User: How does a nanobody grip a mostly helical surface that mixes greasy tryptophan, leucine and methionine side chains with charged ones? It has to cover the former without stranding the latter away from water. The target is an AbrB family transcriptional regulator from Bifidobacterium.

Target sequence: MTEAASATPTQQFEALTTVYERLRHSTDAAELSEFARRPLPDKSDQSGYSRATALLEAVAGNPHTPLEDRIFLAQTMPFPNILVKLAQDESVEVRKAVAANEQDKNWLVGRLTKDESPEVREIALRNARTSWKMRLEGAQDPRTSPETLEFLAGFGGERAPGGPDVLTSMIRRAVALNPNTSPNVVSRLASDPSPEVRNAAQRRLATR

Starting nanobody: EVQLVESGGGLVQAGGSLRLSCVASGITIEDDLLAWYRQPPGNERDWVATILDDYTKYADSVKGRFTVSRDNAKNTLYLQMNSLEPEDTATYYCWDDEDDIWGQGTLVTVSS

Reply: It needs to match both shape and polarity. All structures and binding effects here are predictions from evaluating modelled interfaces, not measurements. Numbering runs sequentially along each chain, with no antibody scheme.

At the start, the binder's CDR1 loop meets target Lys133 and Leu167, and CDR2 reaches target Lys133, Val166, Met170 and Glu196. CDR3 lies against target Asn106, Trp107, Leu167 and the stretch from Ser131 to Lys133. Each variant is made from, and compared with, the best design so far, called the reference.

User: Do Y55F, K57L and D97T together tend to improve or spoil binding?

Reply: They spoil predicted binding badly. In the reference, binder Tyr55 rests on target Met170, binder Lys57 forms a salt bridge with target Glu196, and binder Asp97 hydrogen-bonds to the backbone of target Trp132 and Lys133. The variant has no reliable bound arrangement, and no single mutation can be blamed.

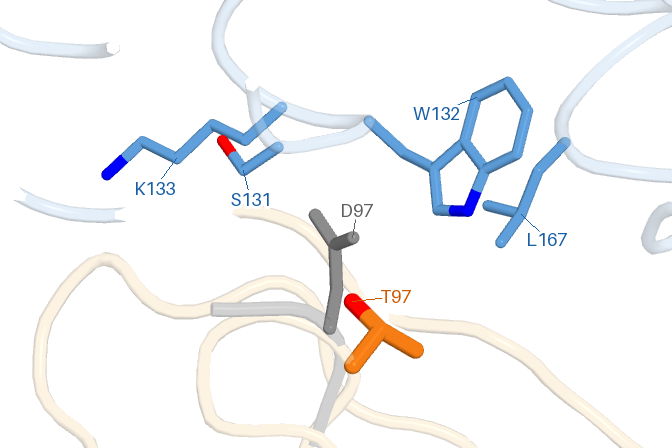
Binder mutation D97T, with the old side chain gray, the new one orange, and target Ser131, Trp132, Lys133 and Leu167 blue. Each close-up shows one of several predicted models, with close polar atoms joined by dashes; the text counts only contacts that most of the models share.

User: How would binding shift if the binder took on D97Y?

Reply: It is predicted to weaken sharply, and the model cannot place the binder with confidence. Besides its hydrogen bonds, Asp97 fits against target Ser131 and Trp132. A small carboxylate suits backbone amides near the start of a helix, and a bulky phenol probably cannot take its place.

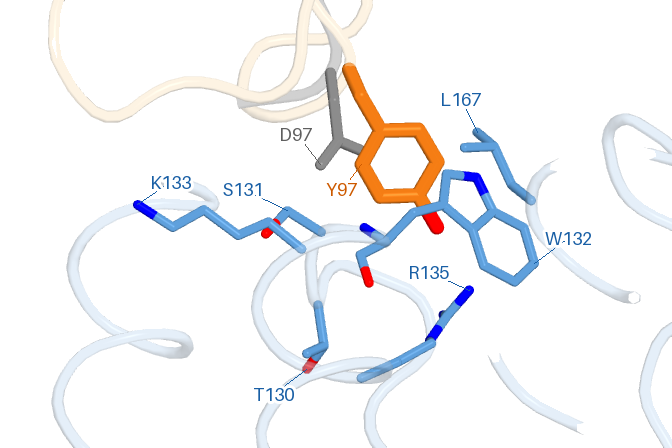
D97Y overlaid on the reference, near target Ser131, Trp132 and Lys133.

User: Compared with the reference, does the version with K57L and D97T bind better?

Reply: No, predicted binding declines steeply, with no dependable pose, so this pair does the damage even without Y55F. Leucine cannot form the salt bridge to target Glu196, and threonine lacks aspartate's charge for engaging the target backbone. Either loss could be responsible.

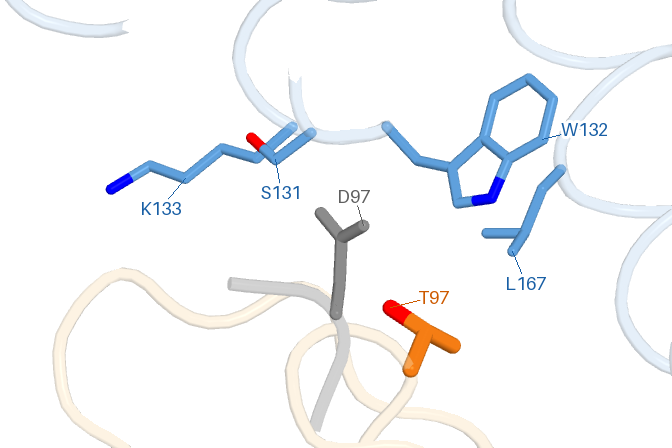
D97T beside target Ser131, Trp132, Lys133 and Leu167.

User: Does D97F make this a weaker binder?

Reply: Yes, far weaker in the prediction, which leaves its placement uncertain. The phenylalanine ring cannot reproduce the hydrogen bonds to target Trp132 and Lys133. As with tyrosine, offering an aromatic partner to a nearby tryptophan apparently does not repay that loss.

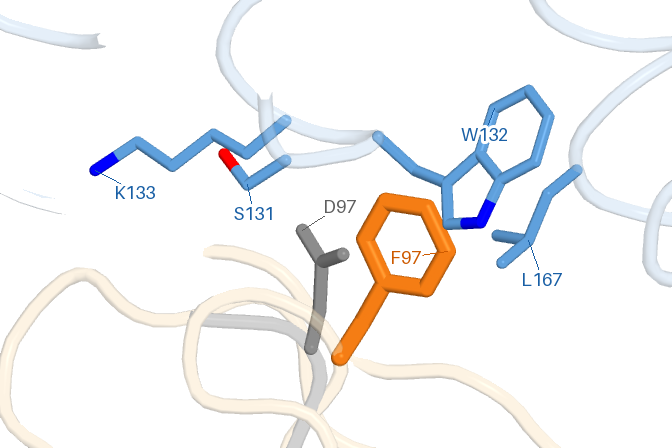
D97F overlaid on the reference, with target Ser131, Trp132 and Lys133.

User: What is the expected affinity change for D31A with L33K?

Reply: A large predicted decrease, without a trustworthy complex. In the reference CDR1, Asp31 makes a backbone hydrogen bond to target Lys133, while Leu33 sits against target Lys133 and Leu167. Removing an acid and adding a base beside that lysine may cause repulsion, and hydrophobic packing may suffer too.

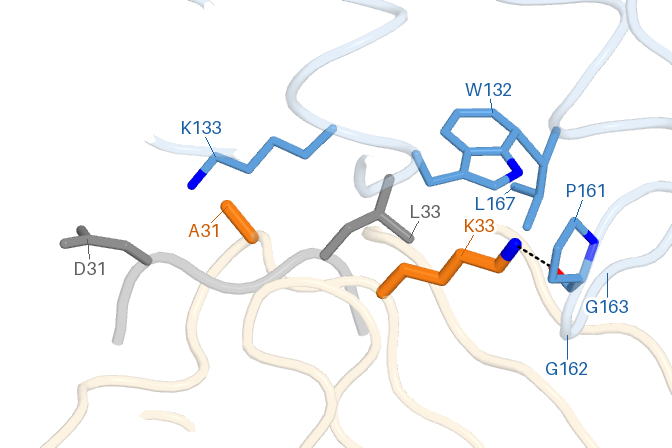
L33K and D31A near target Trp132, Lys133 and Leu167.

User: In the model, do D31Y, L33D and D97I tighten or loosen the complex?

Reply: They loosen the modelled complex greatly, leaving no clear binding mode. All three original residues touch target Lys133. The variant puts a charge where leucine meets target Leu167 and a hydrocarbon where aspartate bonds to the target backbone, plausibly a mismatch in both places.

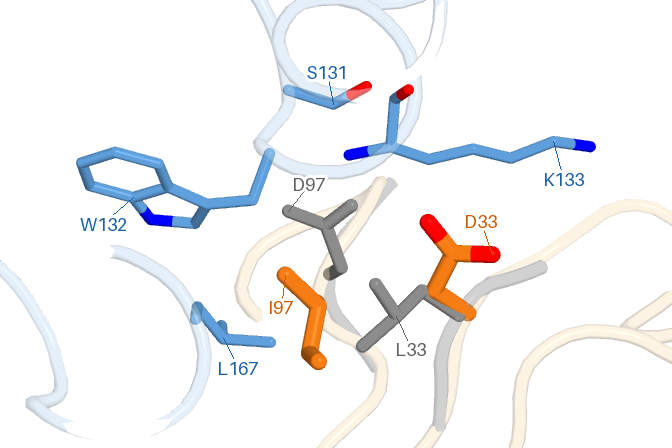
D97I and L33D overlaid on the reference, by target Trp132, Lys133 and Leu167.

User: Does L52E tend to improve or spoil binding?

Reply: It spoils predicted binding severely, and no convincing pose emerges. Binder Leu52, in CDR2, leans on target Lys133. Glutamate might seem a natural partner, but much of a lysine side chain is hydrocarbon, and this position probably needs to offer it a nonpolar surface.

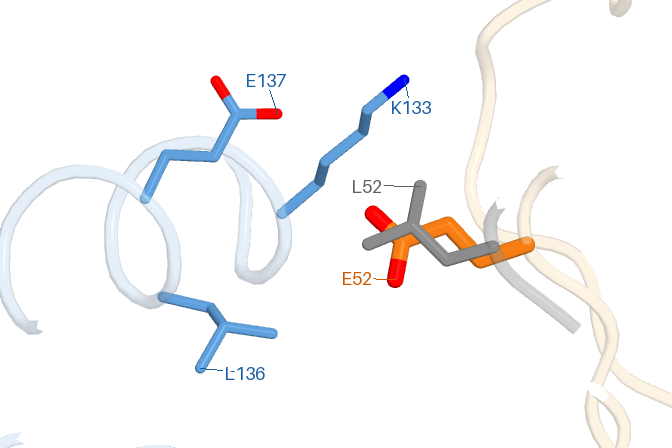
L52E with target Lys133, Leu136 and Glu137.

User: How would binding shift with L52N, Y55F and D97Q?

Reply: It is expected to weaken greatly, with the bound geometry unresolved. The original residues contact target Lys133, Met170 and the backbone around Trp132, respectively. Asparagine makes position 52 polar, and glutamine is longer than aspartate and neutral. Both positions are sensitive when mutated alone, so either could contribute.

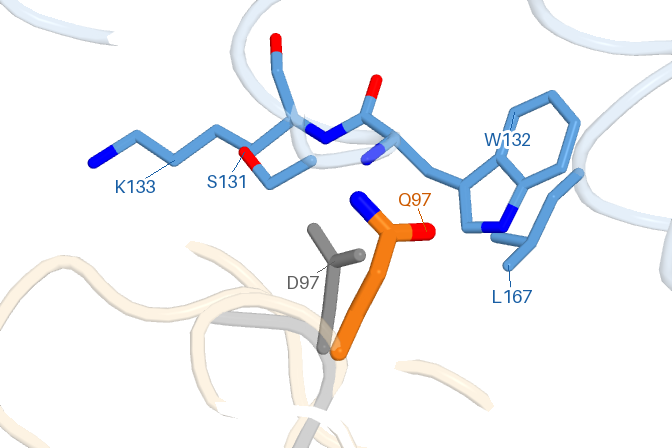
D97Q overlaid on the reference, beside target Ser131, Trp132 and Lys133.

User: Against the reference, does the D99Y version have improved binding?

Reply: Yes, predicted binding improves greatly. Binder Asp99, in CDR3, has no consistent target contact, whereas Tyr99 settles against target Trp107. Its ring probably covers part of the indole, a job that a short, charged side chain does poorly. This variant becomes the reference.

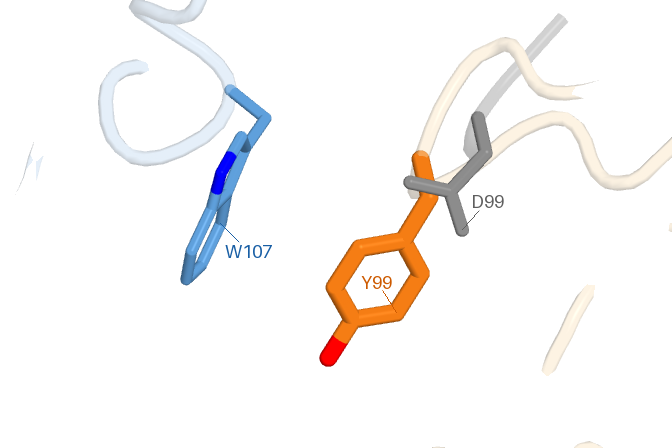
D99Y next to target Trp107.

User: Do T50E and K57I make it a weaker binder?

Reply: Yes, much weaker by prediction, with no credible pose. Binder Thr50 only grazes target Val166 and Leu167, so glutamate there may force a charge against a greasy patch. Isoleucine at binder position 57 also forfeits the salt bridge to target Glu196. The two effects cannot be separated.

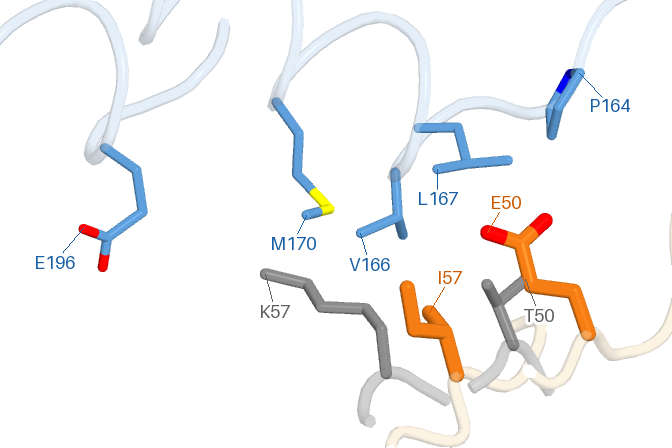
K57I and T50E near target Val166, Leu167, Met170 and Glu196.

User: What affinity change is expected for K57R with E98W?

Reply: A predicted increase. Binder Arg57 keeps lysine's contact with target Val166 and its salt bridge to Glu196. Binder Glu98 only brushes target Trp107 and Ser131 in the reference, but Trp98 lies against target Trp107, Gly110, Arg111 and Met134. That broader packing is a plausible cause, though neither mutation is tested alone. Both carry forward.

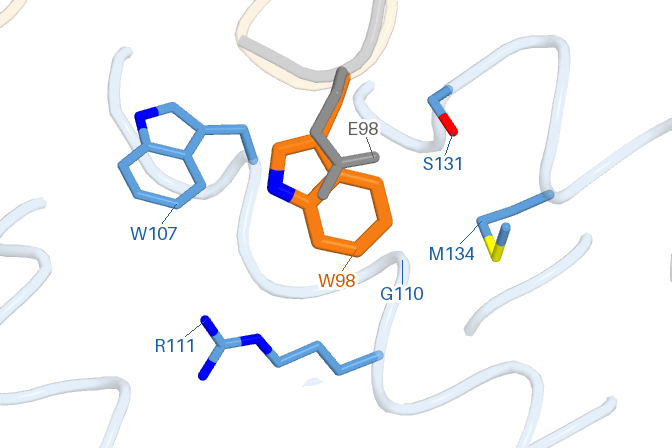
E98W among target Trp107, Gly110, Arg111 and Met134.

User: Do W98R and Y99M tighten or loosen the modelled complex?

Reply: They loosen it in the model. Both new residues still contact target Trp107, and binder Arg98 makes a backbone hydrogen bond to target Asn106, but the packing against target Gly110, Arg111 and Met134 is gone. Flexible chains seem to cover this patch less well than rings. The reference stays.

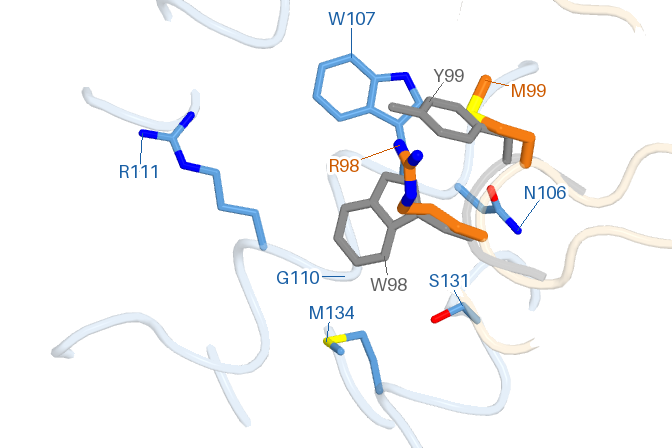
W98R and Y99M with target Asn106, Trp107, Arg111 and Met134.

User: Do L33V, R57H and D97N tend to improve or spoil binding?

Reply: They spoil computed binding badly, and the binder's position becomes uncertain. Valine may fall short of target Leu167, and mostly neutral histidine is a poor partner for target Glu196. Asparagine keeps aspartate's shape beside the target backbone but loses its charge, although this combination cannot show whether that alone matters.

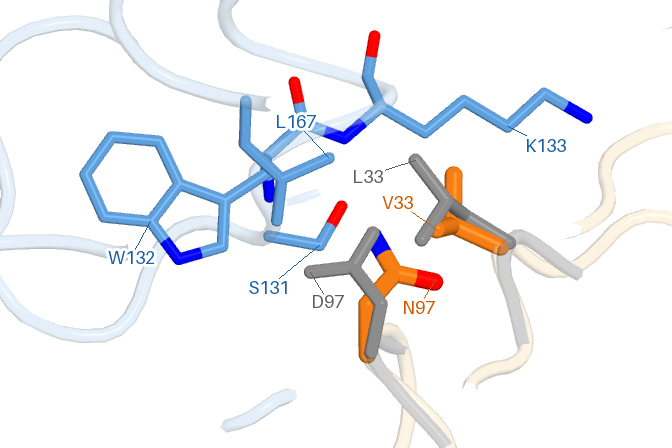
D97N and L33V overlaid on the reference, near target Trp132, Lys133 and Leu167.

User: How would binding shift if the binder took on Y99D?

Reply: It is predicted to weaken sharply. The restored aspartate scarcely reaches target Trp107, where tyrosine makes firm contact. This reversal suggests that binder Tyr99 still matters even with Trp98 beside it on the same target residue.

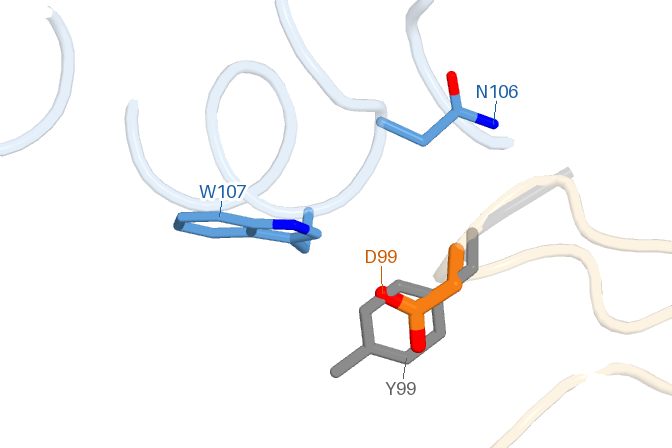
Y99D beside target Asn106 and Trp107.

User: Compared with the reference, does the version with Y55W and D97V bind better?

Reply: No, predicted binding drops steeply, and the model settles on no reliable complex. Valine's side chain cannot replace the hydrogen bonds from binder Asp97 to the backbone of target Trp132 and Lys133, a likely cause given the earlier variants. The larger ring at binder position 55, near target Met170, may also contribute.

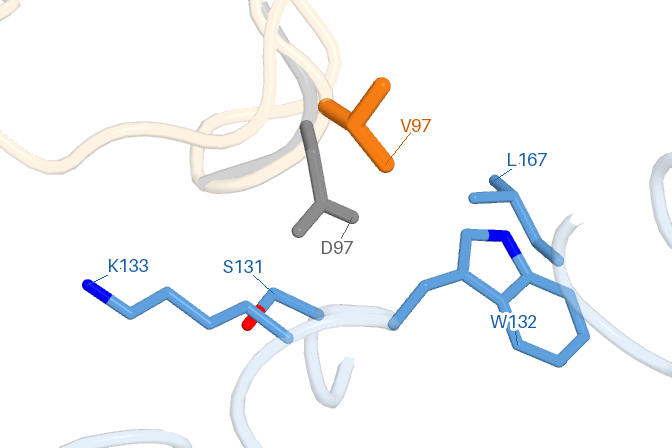
D97V overlaid on the reference, near target Ser131, Trp132 and Lys133.

User: Do L33N and W98S make this a weaker binder?

Reply: Yes, far weaker in the prediction. Binder Asn33 only skims target Trp132, Lys133 and Leu167, losing leucine's packing against the last. Binder Ser98 trades tryptophan's broad contact for a faint touch on target Trp107 and Ser131. Both changes probably leave hydrophobic surface uncovered.

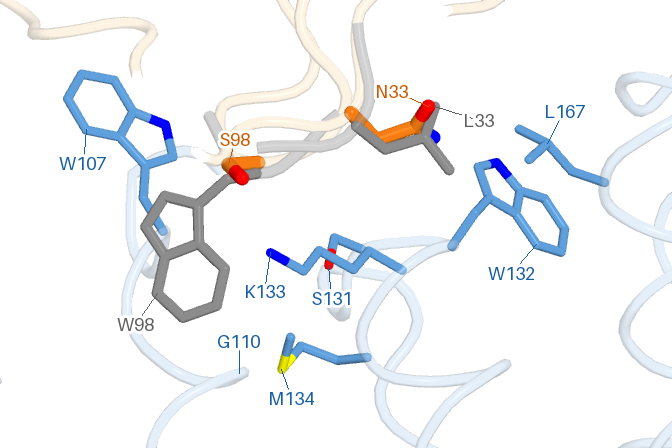
W98S and L33N with target Trp107, Ser131, Met134 and Leu167.

User: What is the expected affinity change for Y55F with Y99V?

Reply: A large predicted decrease, and the binder moves on the target. Binder Phe55 still rests on target Met170, but binder Val99 hardly meets target Trp107. Losing the ring at position 99 is the likelier cause, as Y99D suggests, though Y55F is not tested alone.

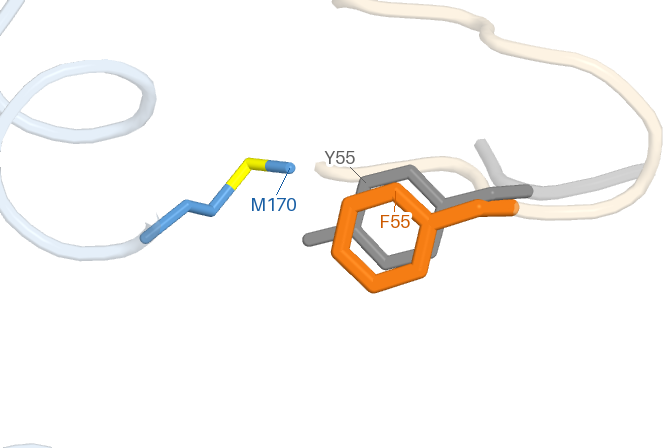
Y55F beside target Met170.

User: In the model, do I29F, E30D and Y55D tighten or loosen the complex?

Reply: They tighten the modelled complex, and all three carry forward. Binder positions 29 and 30, in CDR1, have no lasting target contact before or after, and binder Asp55 keeps only a light touch on target Met170. Elsewhere, binder Asp31 gains a salt bridge to target Lys133, and binder Arg57 now lies against target Met170. The benefit may therefore be indirect, and no single mutation can be credited.

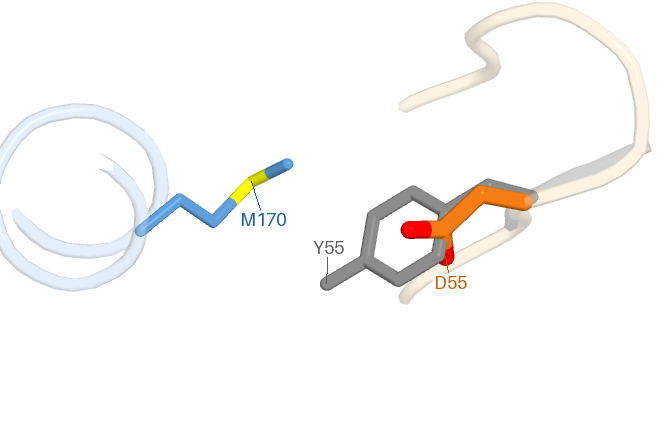
Y55D beside target Met170.

User: Which design is best overall?

Reply: The one carrying I29F, E30D, Y55D, K57R, E98W and D99Y. Its predicted binding is far better than the starting nanobody's, and its interface is modelled with confidence.

Final nanobody: EVQLVESGGGLVQAGGSLRLSCVASGITFDDDLLAWYRQPPGNERDWVATILDDDTRYADSVKGRFTVSRDNAKNTLYLQMNSLEPEDTATYYCWDDWYDIWGQGTLVTVSS

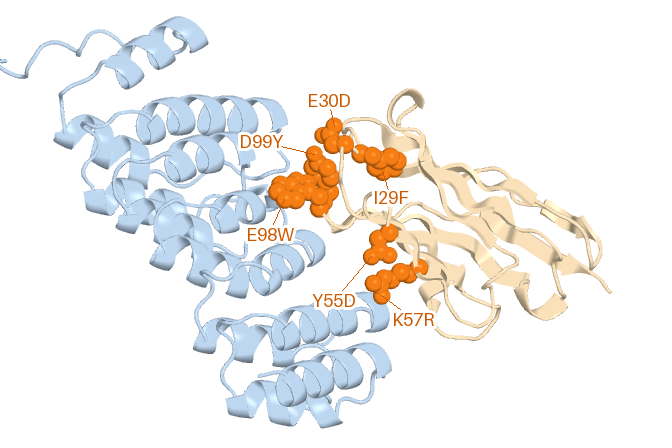
The final complex, with the target pale blue, the binder pale orange and the mutated side chains as orange spheres.

User: What does this target want from a binder?

Reply: The predictions favor aspartate at binder position 97, bonded to the backbone of target Trp132 and Lys133; every variant replacing it fares far worse. Next to it they favor large aromatics, binder Trp98 and Tyr99, over the patch around target Trp107. They also favor leucine at binder positions 33 and 52, against target Leu167 and Lys133 respectively, and a long, basic side chain at 57 for target Glu196. Binder Asp31 pairs with target Lys133, while binder Trp47 and Trp95, never mutated, cover target Val166, Trp132 and Leu167.

They disfavor polar residues at binder position 52 and small ones at 99. Combined mutations also warn, less directly, against polarity at 33, a charge at 50, and losing the charge at 57 or the ring at 98.